# Mutations in a minibinder against a bacterial DUF1814 protein

The target is a bacterial protein containing DUF1814.

Target sequence, possibly a single domain of the protein: MLNFDDILSYYPKHLHVFKDNILKEYLQHKILDILFSTKYSNQLVFLGGTSIRIIHNSTRFSEDLDFDNSGLNQSDFLHLANNIQYRLSLEGYEVEIKNVIKTAAYHCYIKFPGLLYEQGLSGHKEEKILIQLDAEPQKYEYLPEKYFLNKFGIFRYLTVTPLPLLLAQKICACLCRKRTKGRDF

Starting binder sequence: SEEEMEEIEKLADKVMKYVKEMMKQKMKKMLKKGKSKKDVKRMMKNIKKFAKEMMRLMRELLLEILERAV

The predicted pose of the binder on its target:
Amino acid sequence: MLNFDDILSYYPKHLHVFKDNILKEYLQHKILDILFSTKYSNQLVFLGGTSIRIIHNSTRFSEDLDFDNSGLNQSDFLHLANNIQYRLSLEGYEVEIKNVIKTAAYHCYIKFPGLLYEQGLSGHKEEKILIQLDAEPQKYEYLPEKYFLNKFGIFRYLTVTPLPLLLAQKICACLCRKRTKGRDF
Amino acid sequence: SEEEMEEIEKLADKVMKYVKEMMKQKMKKMLKKGKSKKDVKRMMKNIKKFAKEMMRLMRELLLEILERAV
């Protein structure tokens, strides 16, 4: 576990004001490292806004960890969530998880009570960092790509969705919102 | 530059290929829900036209972003 000053050293100074976002992004990297170290990652592909942020250097911080799920069942997801909690606790983190299992979607809410307060980033002892992990059925056939994550002293190959599909999904989401607002969709 | 523009055009072509496939799937779902074929075709035509205009503008923005990225 890096101290917060070491984490900040990975960012240009003008971003150091965004301490909460930076700490959350570090924790996202930790969770990705754990997740892709397990056999459960064989059926998960990292995508969404945070994949664009981490892999393609988007200028905006992103909150959620989103995955296409090609075969994990409910039990596998629960075991993965417990493993993440356990592995983080071995590094000294206090971690709470809450899983929400829907027919087609699995959600894990990973909370770090007291971490912001301990780092001097919040005056409120009860304030929690929350990282949401979402796994949904893969809807489109594509060839996943490998990405070598190399930051914060983390070295891990990730399986990721290609950028053209990530952008297409963003475009289609925008187009669907216009149909919903203006017409019968 | 010219190489960057070519890469952006290749990316834009791949993106539009996926957009067309996603819109095709949405049209199929709307027909299953009982929407009239005429209404669905009209709506998809308008969306396709809007998507082309959006991609044209996006190519300009993507070029600007790539020139700013180091």

Every structure and outcome described here is a computed view of the interface, and none is a laboratory measurement.

## L11Y/M55L

The predicted consequence of L11Y/M55L for complex formation is no appreciable difference. On the binder's first helix, Tyr11 keeps the leucine's contacts with target Pro164 and Leu167 and adds target Leu163. On the second helix, Leu55 loses the methionine's faint contact with target Ile171. Elsewhere, binder Met43 and Phe50 release target Arg179 and Lys178, respectively, and binder Lys26 is no longer near the like charge of Arg179. Gains and losses may cancel. The starting design remains the template, the best design so far, from which the next candidate is made.

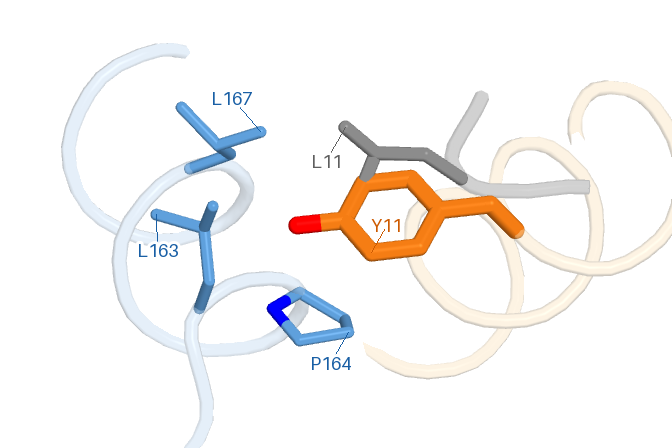
L11Y with target Leu163, Pro164 and Leu167, showing the old side chain in gray, the new one in orange and target residues in blue. These views use one predicted model apiece and draw its polar contacts as dashes; a bond that most other predictions lack is treated as absent in the text.

## L11T/M22L/L57E

For the binder carrying L11T/M22L/L57E, predicted association is strongly favored over that of the template. Binder Leu22, on the first helix, retains the methionine's contacts with target Tyr140, Ala168, Gln169 and Cys172, but not Leu165. Binder Thr11 only grazes target Pro164, and position 57 has no stable contact before or after. The binder shifts, bringing its Tyr18 and Glu21 against target Tyr140 and its Met58 against target Leu167. The less flexible leucine may encourage this seating, but no single mutation can be credited. This candidate becomes the template.

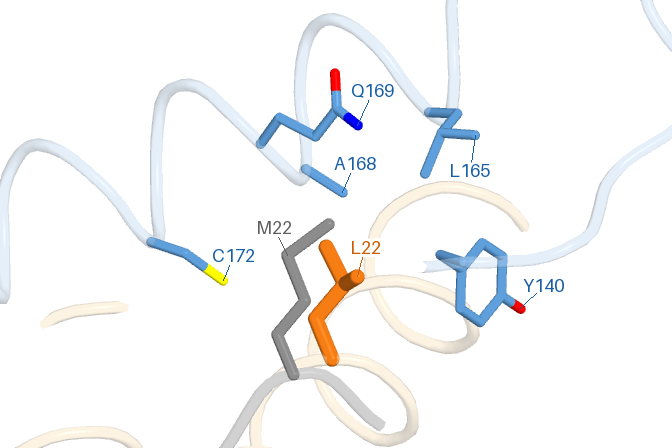
M22L with target Tyr140, Leu165, Ala168, Gln169 and Cys172.

## Y18N/I47M

Under Y18N/I47M, predicted affinity goes down. Binder Tyr18 spans target Tyr140, Pro164 and Leu165, whereas the small, polar asparagine reaches only Leu165. On the second helix, binder position 47 touches target Leu175 with either side chain. Losing an aromatic cover for a largely nonpolar patch is the likelier cause, although the mutations are not tested separately. The template is kept.

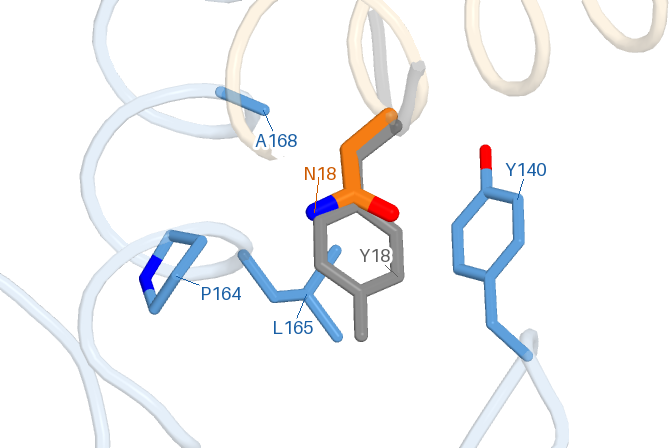
Y18N with target Tyr140, Pro164, Leu165 and Ala168.

## L62K

L62K brings a predicted loss in complex formation. Leu62, on the binder's second helix, rests against target Leu163 and Leu167, while lysine finds no lasting partner. As the binder repositions, its Leu66 meets target Leu167, its Met58 leaves that residue, and its Ile65 leaves target His56 and Leu163. A charged side chain probably suits this leucine patch poorly, and the mutation is dropped.

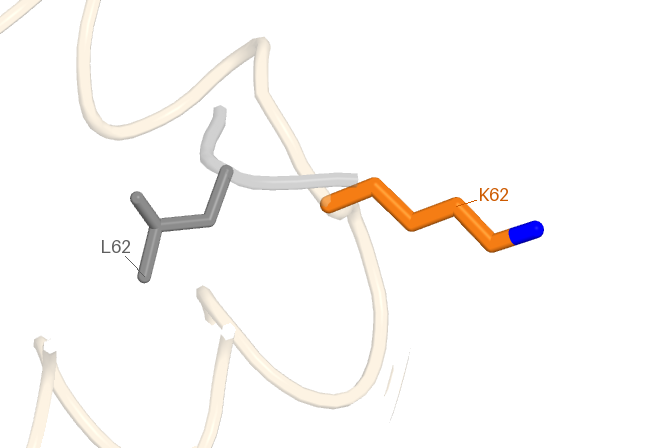
L62K, with the old binder superimposed on the new pose and no target residue near enough to draw.

## Q25L/M54L

With Q25L/M54L, modelled association is favored over that of the template. On the binder's first helix, Gln25 only brushes target Lys139 and Tyr140, whereas Leu25 settles against the tyrosine. On the second, position 54 moves from target Ile171 to Cys174 and Leu175, while binder Phe50 leaves Leu175. Both leucines meet largely nonpolar surfaces, so either could account for the gain. Both are carried into the new template.

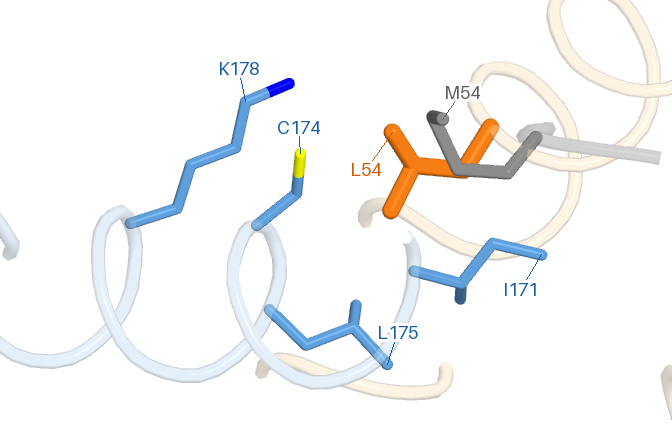
M54L with target Ile171, Cys174, Leu175 and Lys178.

## K14E/N46Q/L61A

Under K14E/N46Q/L61A, computed affinity falls sharply. Binder position 14 still touches target Pro164 despite its reversed charge, and binder Gln46 gains a hydrogen bond to target Arg179. Binder Ala61 loses the leucine's light contact with target Ser58 and Leu167, and the hydrogen bond from binder Glu64 to target Thr59 disappears. The charge reversal or the lost nonpolar bulk may outweigh the new bond. The template stands.

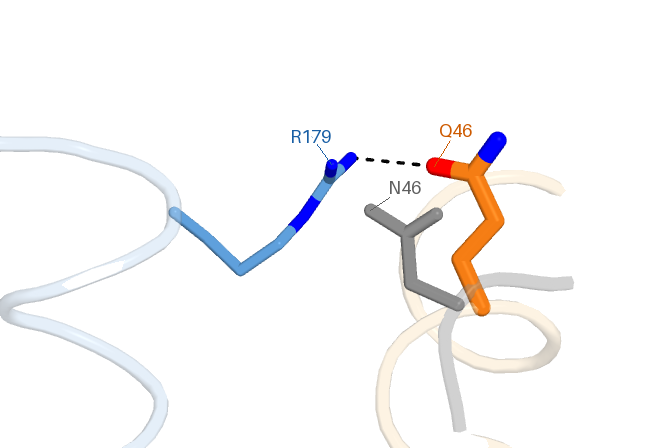
N46Q with target Arg179, the old binder superimposed on the new pose.

## L22E/L62H

The expected consequence of L22E/L62H for complex formation is a large loss. In the template, binder Leu22 sits among target Tyr140, Ala168, Gln169 and Cys172, and binder Leu62 meets target Leu167. The candidate cannot be placed reliably, so its contacts are unknown. Burying a carboxylate and a polar ring at these mostly nonpolar sites would plausibly be costly. Neither mutation is kept.

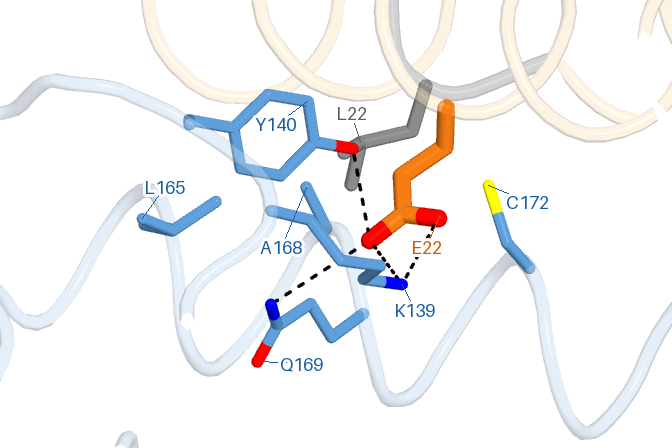
L22E with target Lys139, Tyr140, Leu165, Ala168, Gln169 and Cys172.

## I65L

For the binder carrying I65L, predicted association is disfavored relative to the template. Near the end of the binder's second helix, Ile65 contacts target His56 and Leu163. Leucine keeps Leu163 but exchanges His56 for target Ser58 and Leu167. Because the two side chains are isomers, the loss probably reflects shape, with isoleucine's branching fitting this site better. The template retains Ile65.

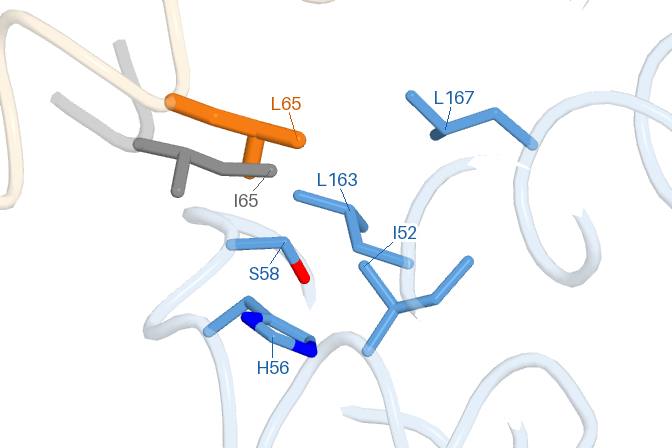
I65L with target Ile52, His56, Ser58, Leu163 and Leu167.

## L62M

Under L62M, modelled affinity goes down. Binder position 62 lies against target Leu167 with either side chain, so the contacts do not explain the result. Methionine's greater flexibility may make it more costly to hold in place. The template retains Leu62.

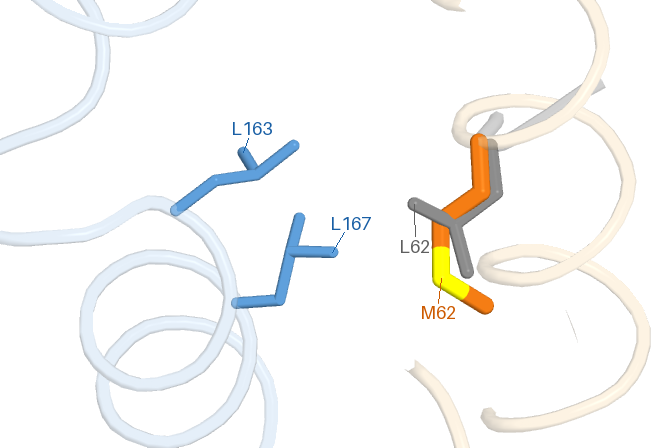
L62M with target Leu163 and Leu167.

## I47M/E64I/R68L

I47M/E64I/R68L produces a large predicted loss in complex formation. In the template, binder Glu64 hydrogen-bonds to target Thr59, and binder Arg68 to the backbone of target Asn57. Their nonpolar replacements cannot make these bonds and disengage from the loop. Binder Met47 adds contact with target Arg179, but the pose changes, separating binder Met23 from target Cys172 and binder Leu54 from target Leu175. Losing the polar attachment to the loop is a plausible cause, though not an isolated one. The template is unchanged.

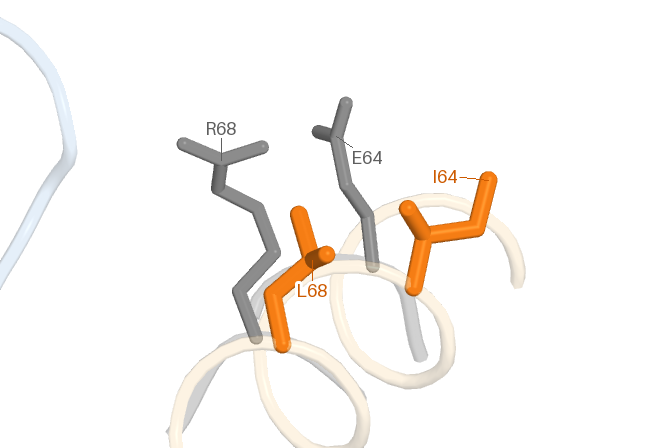
R68L and E64I, with the old binder superimposed on the new pose and no target residue near enough to draw.

## L62Y/E64D

With L62Y/E64D, computed association is less favorable than with the template. Binder Tyr62 does not maintain the leucine's contact with target Leu167, and binder Asp64 loses the glutamate's hydrogen bond and packing with target Thr59. Tyrosine may be too bulky for its site, and aspartate too short despite its identical charge. The candidate is set aside.

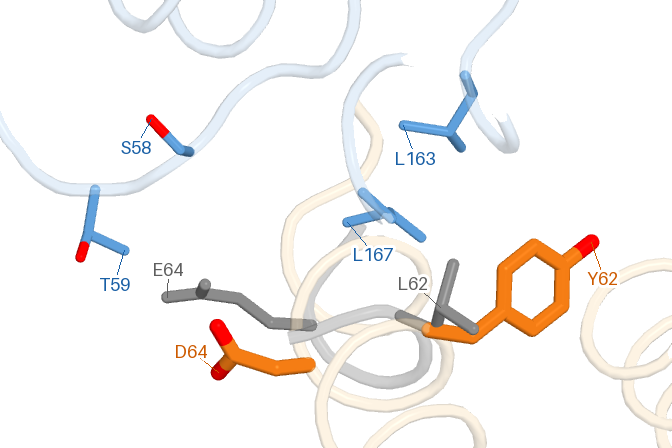
L62Y and E64D with target Ser58, Thr59, Leu163 and Leu167.

## M43R/I65M

Under M43R/I65M, predicted affinity declines. Position 43, on the binder's second helix, has no persistent target contact in either form. Binder Met65 keeps target His56 and Leu163 and adds Ile52, while binder Glu64 loses its hydrogen bond to target Thr59. The added contact accompanies a poorer result, and it is unclear which mutation is responsible. The template is kept.

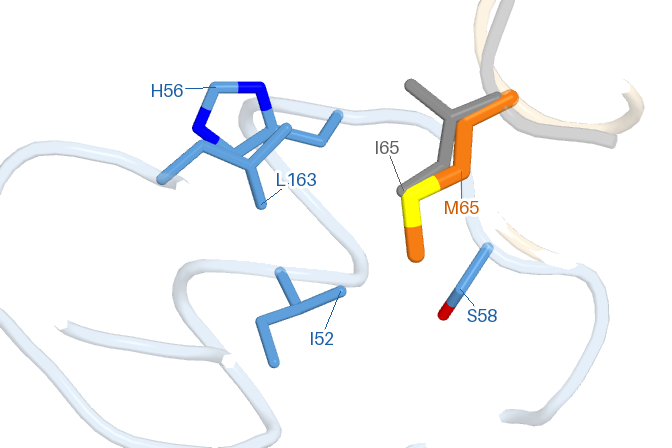
I65M with target Ile52, His56, Ser58 and Leu163.

## K14W/M43E

The modelled effect of K14W/M43E on complex formation is a large loss. In the template, binder Lys14 leans on target Pro164, and binder Met43 has no stable partner. No reliable arrangement emerges for the candidate, so its contacts offer no explanation. Tryptophan may crowd the proline, or the shift toward negative charge may be unfavorable. Neither mutation is carried forward.

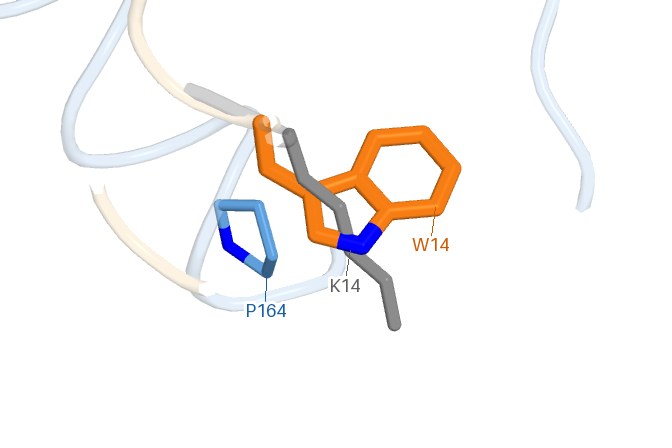
K14W with target Pro164, the candidate superimposed on the template's pose.

## L22I/I47V

For the binder carrying L22I/I47V, expected association is disfavored relative to the template. Binder Ile22 still meets target Tyr140, Ala168, Gln169 and Cys172, and binder Val47 still meets target Leu175. However, target Tyr140 loses its packing with binder Tyr18 and Glu21, along with its hydrogen bond to Glu21. Branching close to the backbone at position 22 may disturb these neighbors, although the smaller valine could also contribute. The template stands.

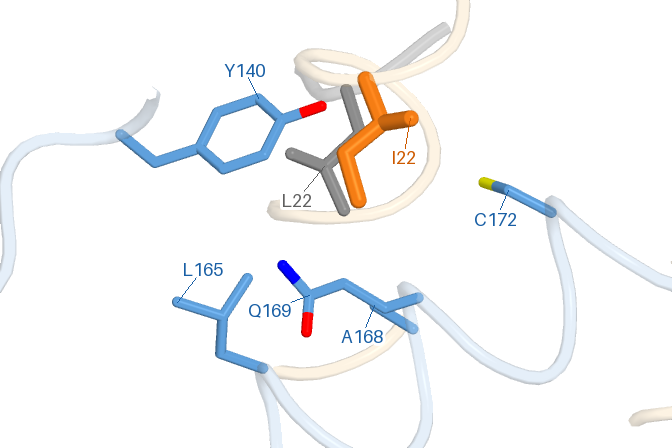
L22I with target Tyr140, Leu165, Ala168, Gln169 and Cys172.

## Y18K/I65T

Under Y18K/I65T, predicted affinity drops steeply. In the template, binder Tyr18 covers target Tyr140, Pro164, Leu165 and Ala168, and binder Ile65 meets target His56 and Leu163. The candidate's placement is too uncertain to assign contacts. A charged and a polar replacement probably weaken nonpolar packing on both helices at once. Both are discarded.

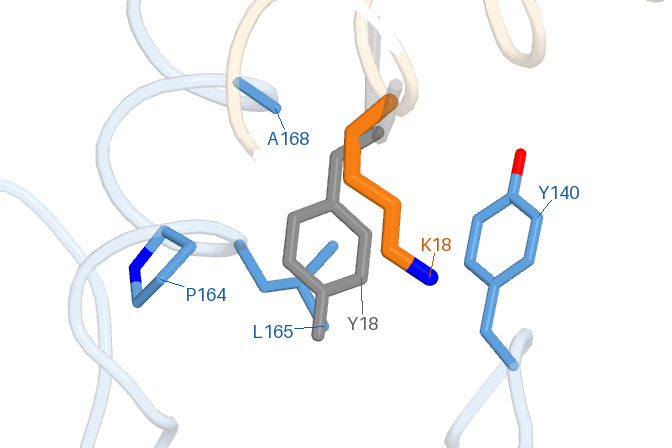
Y18K with target Tyr140, Pro164, Leu165 and Ala168.

## L54Y/M58R/E64A

The computed consequence of L54Y/M58R/E64A for complex formation is a loss. Binder Tyr54 meets target Ile171 in place of Cys174 and Leu175. Binder Arg58 gives up the methionine's contacts with target Leu167 and Ile171, and binder Ala64 cannot bond to target Thr59. The binder shifts, its Asn46 reaching target Phe185 and its Phe50 reaching Leu175. These additions apparently fail to compensate, and a charge facing the target's nonpolar helix surface is one likely liability. The template is unchanged.

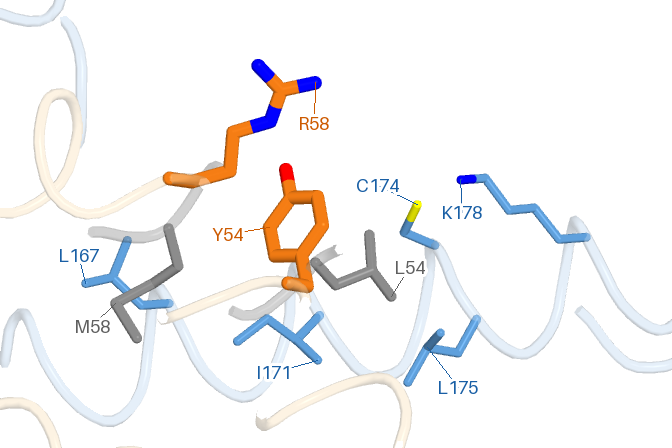
L54Y and M58R with target Leu167, Ile171, Cys174, Leu175 and Lys178.

## L61F

For the binder carrying L61F, predicted association is favored over that of the template. Leu61, on the binder's second helix, only skims target Ser58 and Leu167. Phenylalanine packs against both and reaches target Ile52 and Phe185, suggesting that its ring fills a mostly nonpolar space that leucine leaves open. The gain comes even though binder Glu64 loses its hydrogen bond to target Thr59 and binder Ile65 leaves target Leu163. The mutation is kept.

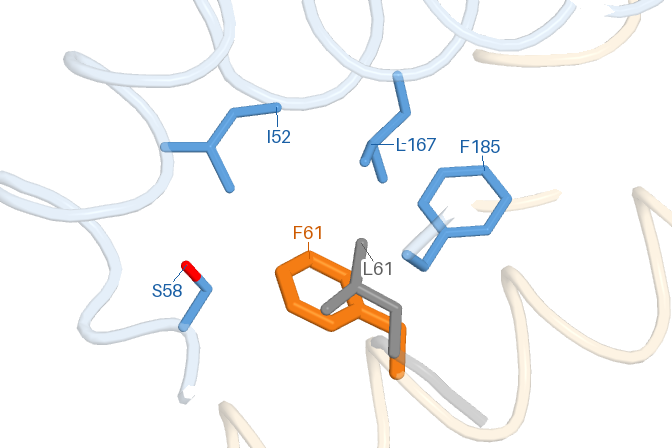
L61F with target Ile52, Ser58, Leu167 and Phe185.

## L11T/M22L/Q25L/M54L/L57E/L61F

The L61F candidate, which has accumulated these mutations, is the best design overall. It is predicted to bind far better than the starting design, and its interface is modelled with confidence.

Final binder sequence: SEEEMEEIEKTADKVMKYVKELMKLKMKKMLKKGKSKKDVKRMMKNIKKFAKELMREMREFLLEILERAV

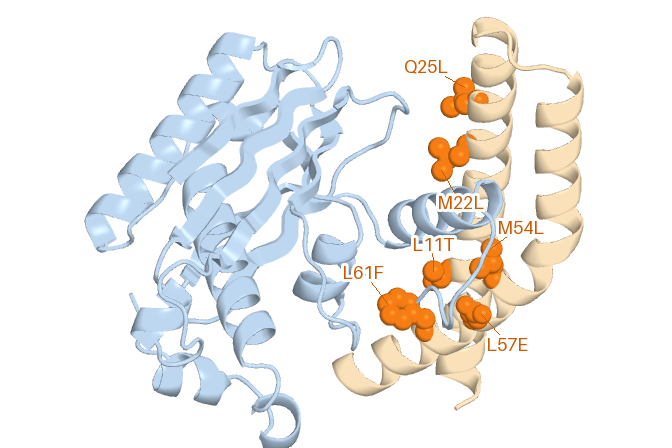
The whole final complex, with the target in pale blue, the binder in pale orange and side chains that differ from the start as orange spheres.

The predictions favor a closely fitted nonpolar face against the target's helical surface from Leu163 to Cys176. On the binder's first helix, this means compact valines at 15 and 19, an aromatic Tyr18, leucine at 22 and methionine at 23, with Lys14 beside target Pro164. Binder Tyr18, Leu22 and Leu25 gather around target Tyr140, to which binder Glu21 hydrogen-bonds.

On the binder's second helix, the favored residues are nonpolar Leu54 and Met58, aromatic Phe61, and aliphatic Leu62 and Ile65. The evidence is clearest at 61, 62 and 65, where single mutations isolate the effect. Polar side chains suit the adjoining target loops: in the final design, binder Arg68 bonds to the backbone of target Asn57, and binder Glu57 to that of target Asp184, despite the like charge. The bond from binder Glu64 to target Thr59 appears dispensable, since the best design lacks it.

The predictions disfavor candidates that put charged or small polar residues at binder positions 18, 22, 58, 62 or 65, or that strip the polar groups from 64 and 68, although most of this evidence comes from combined mutations. Even conservative exchanges such as L62M and I65L lower predicted affinity, so side-chain shape appears to matter as well as hydrophobicity.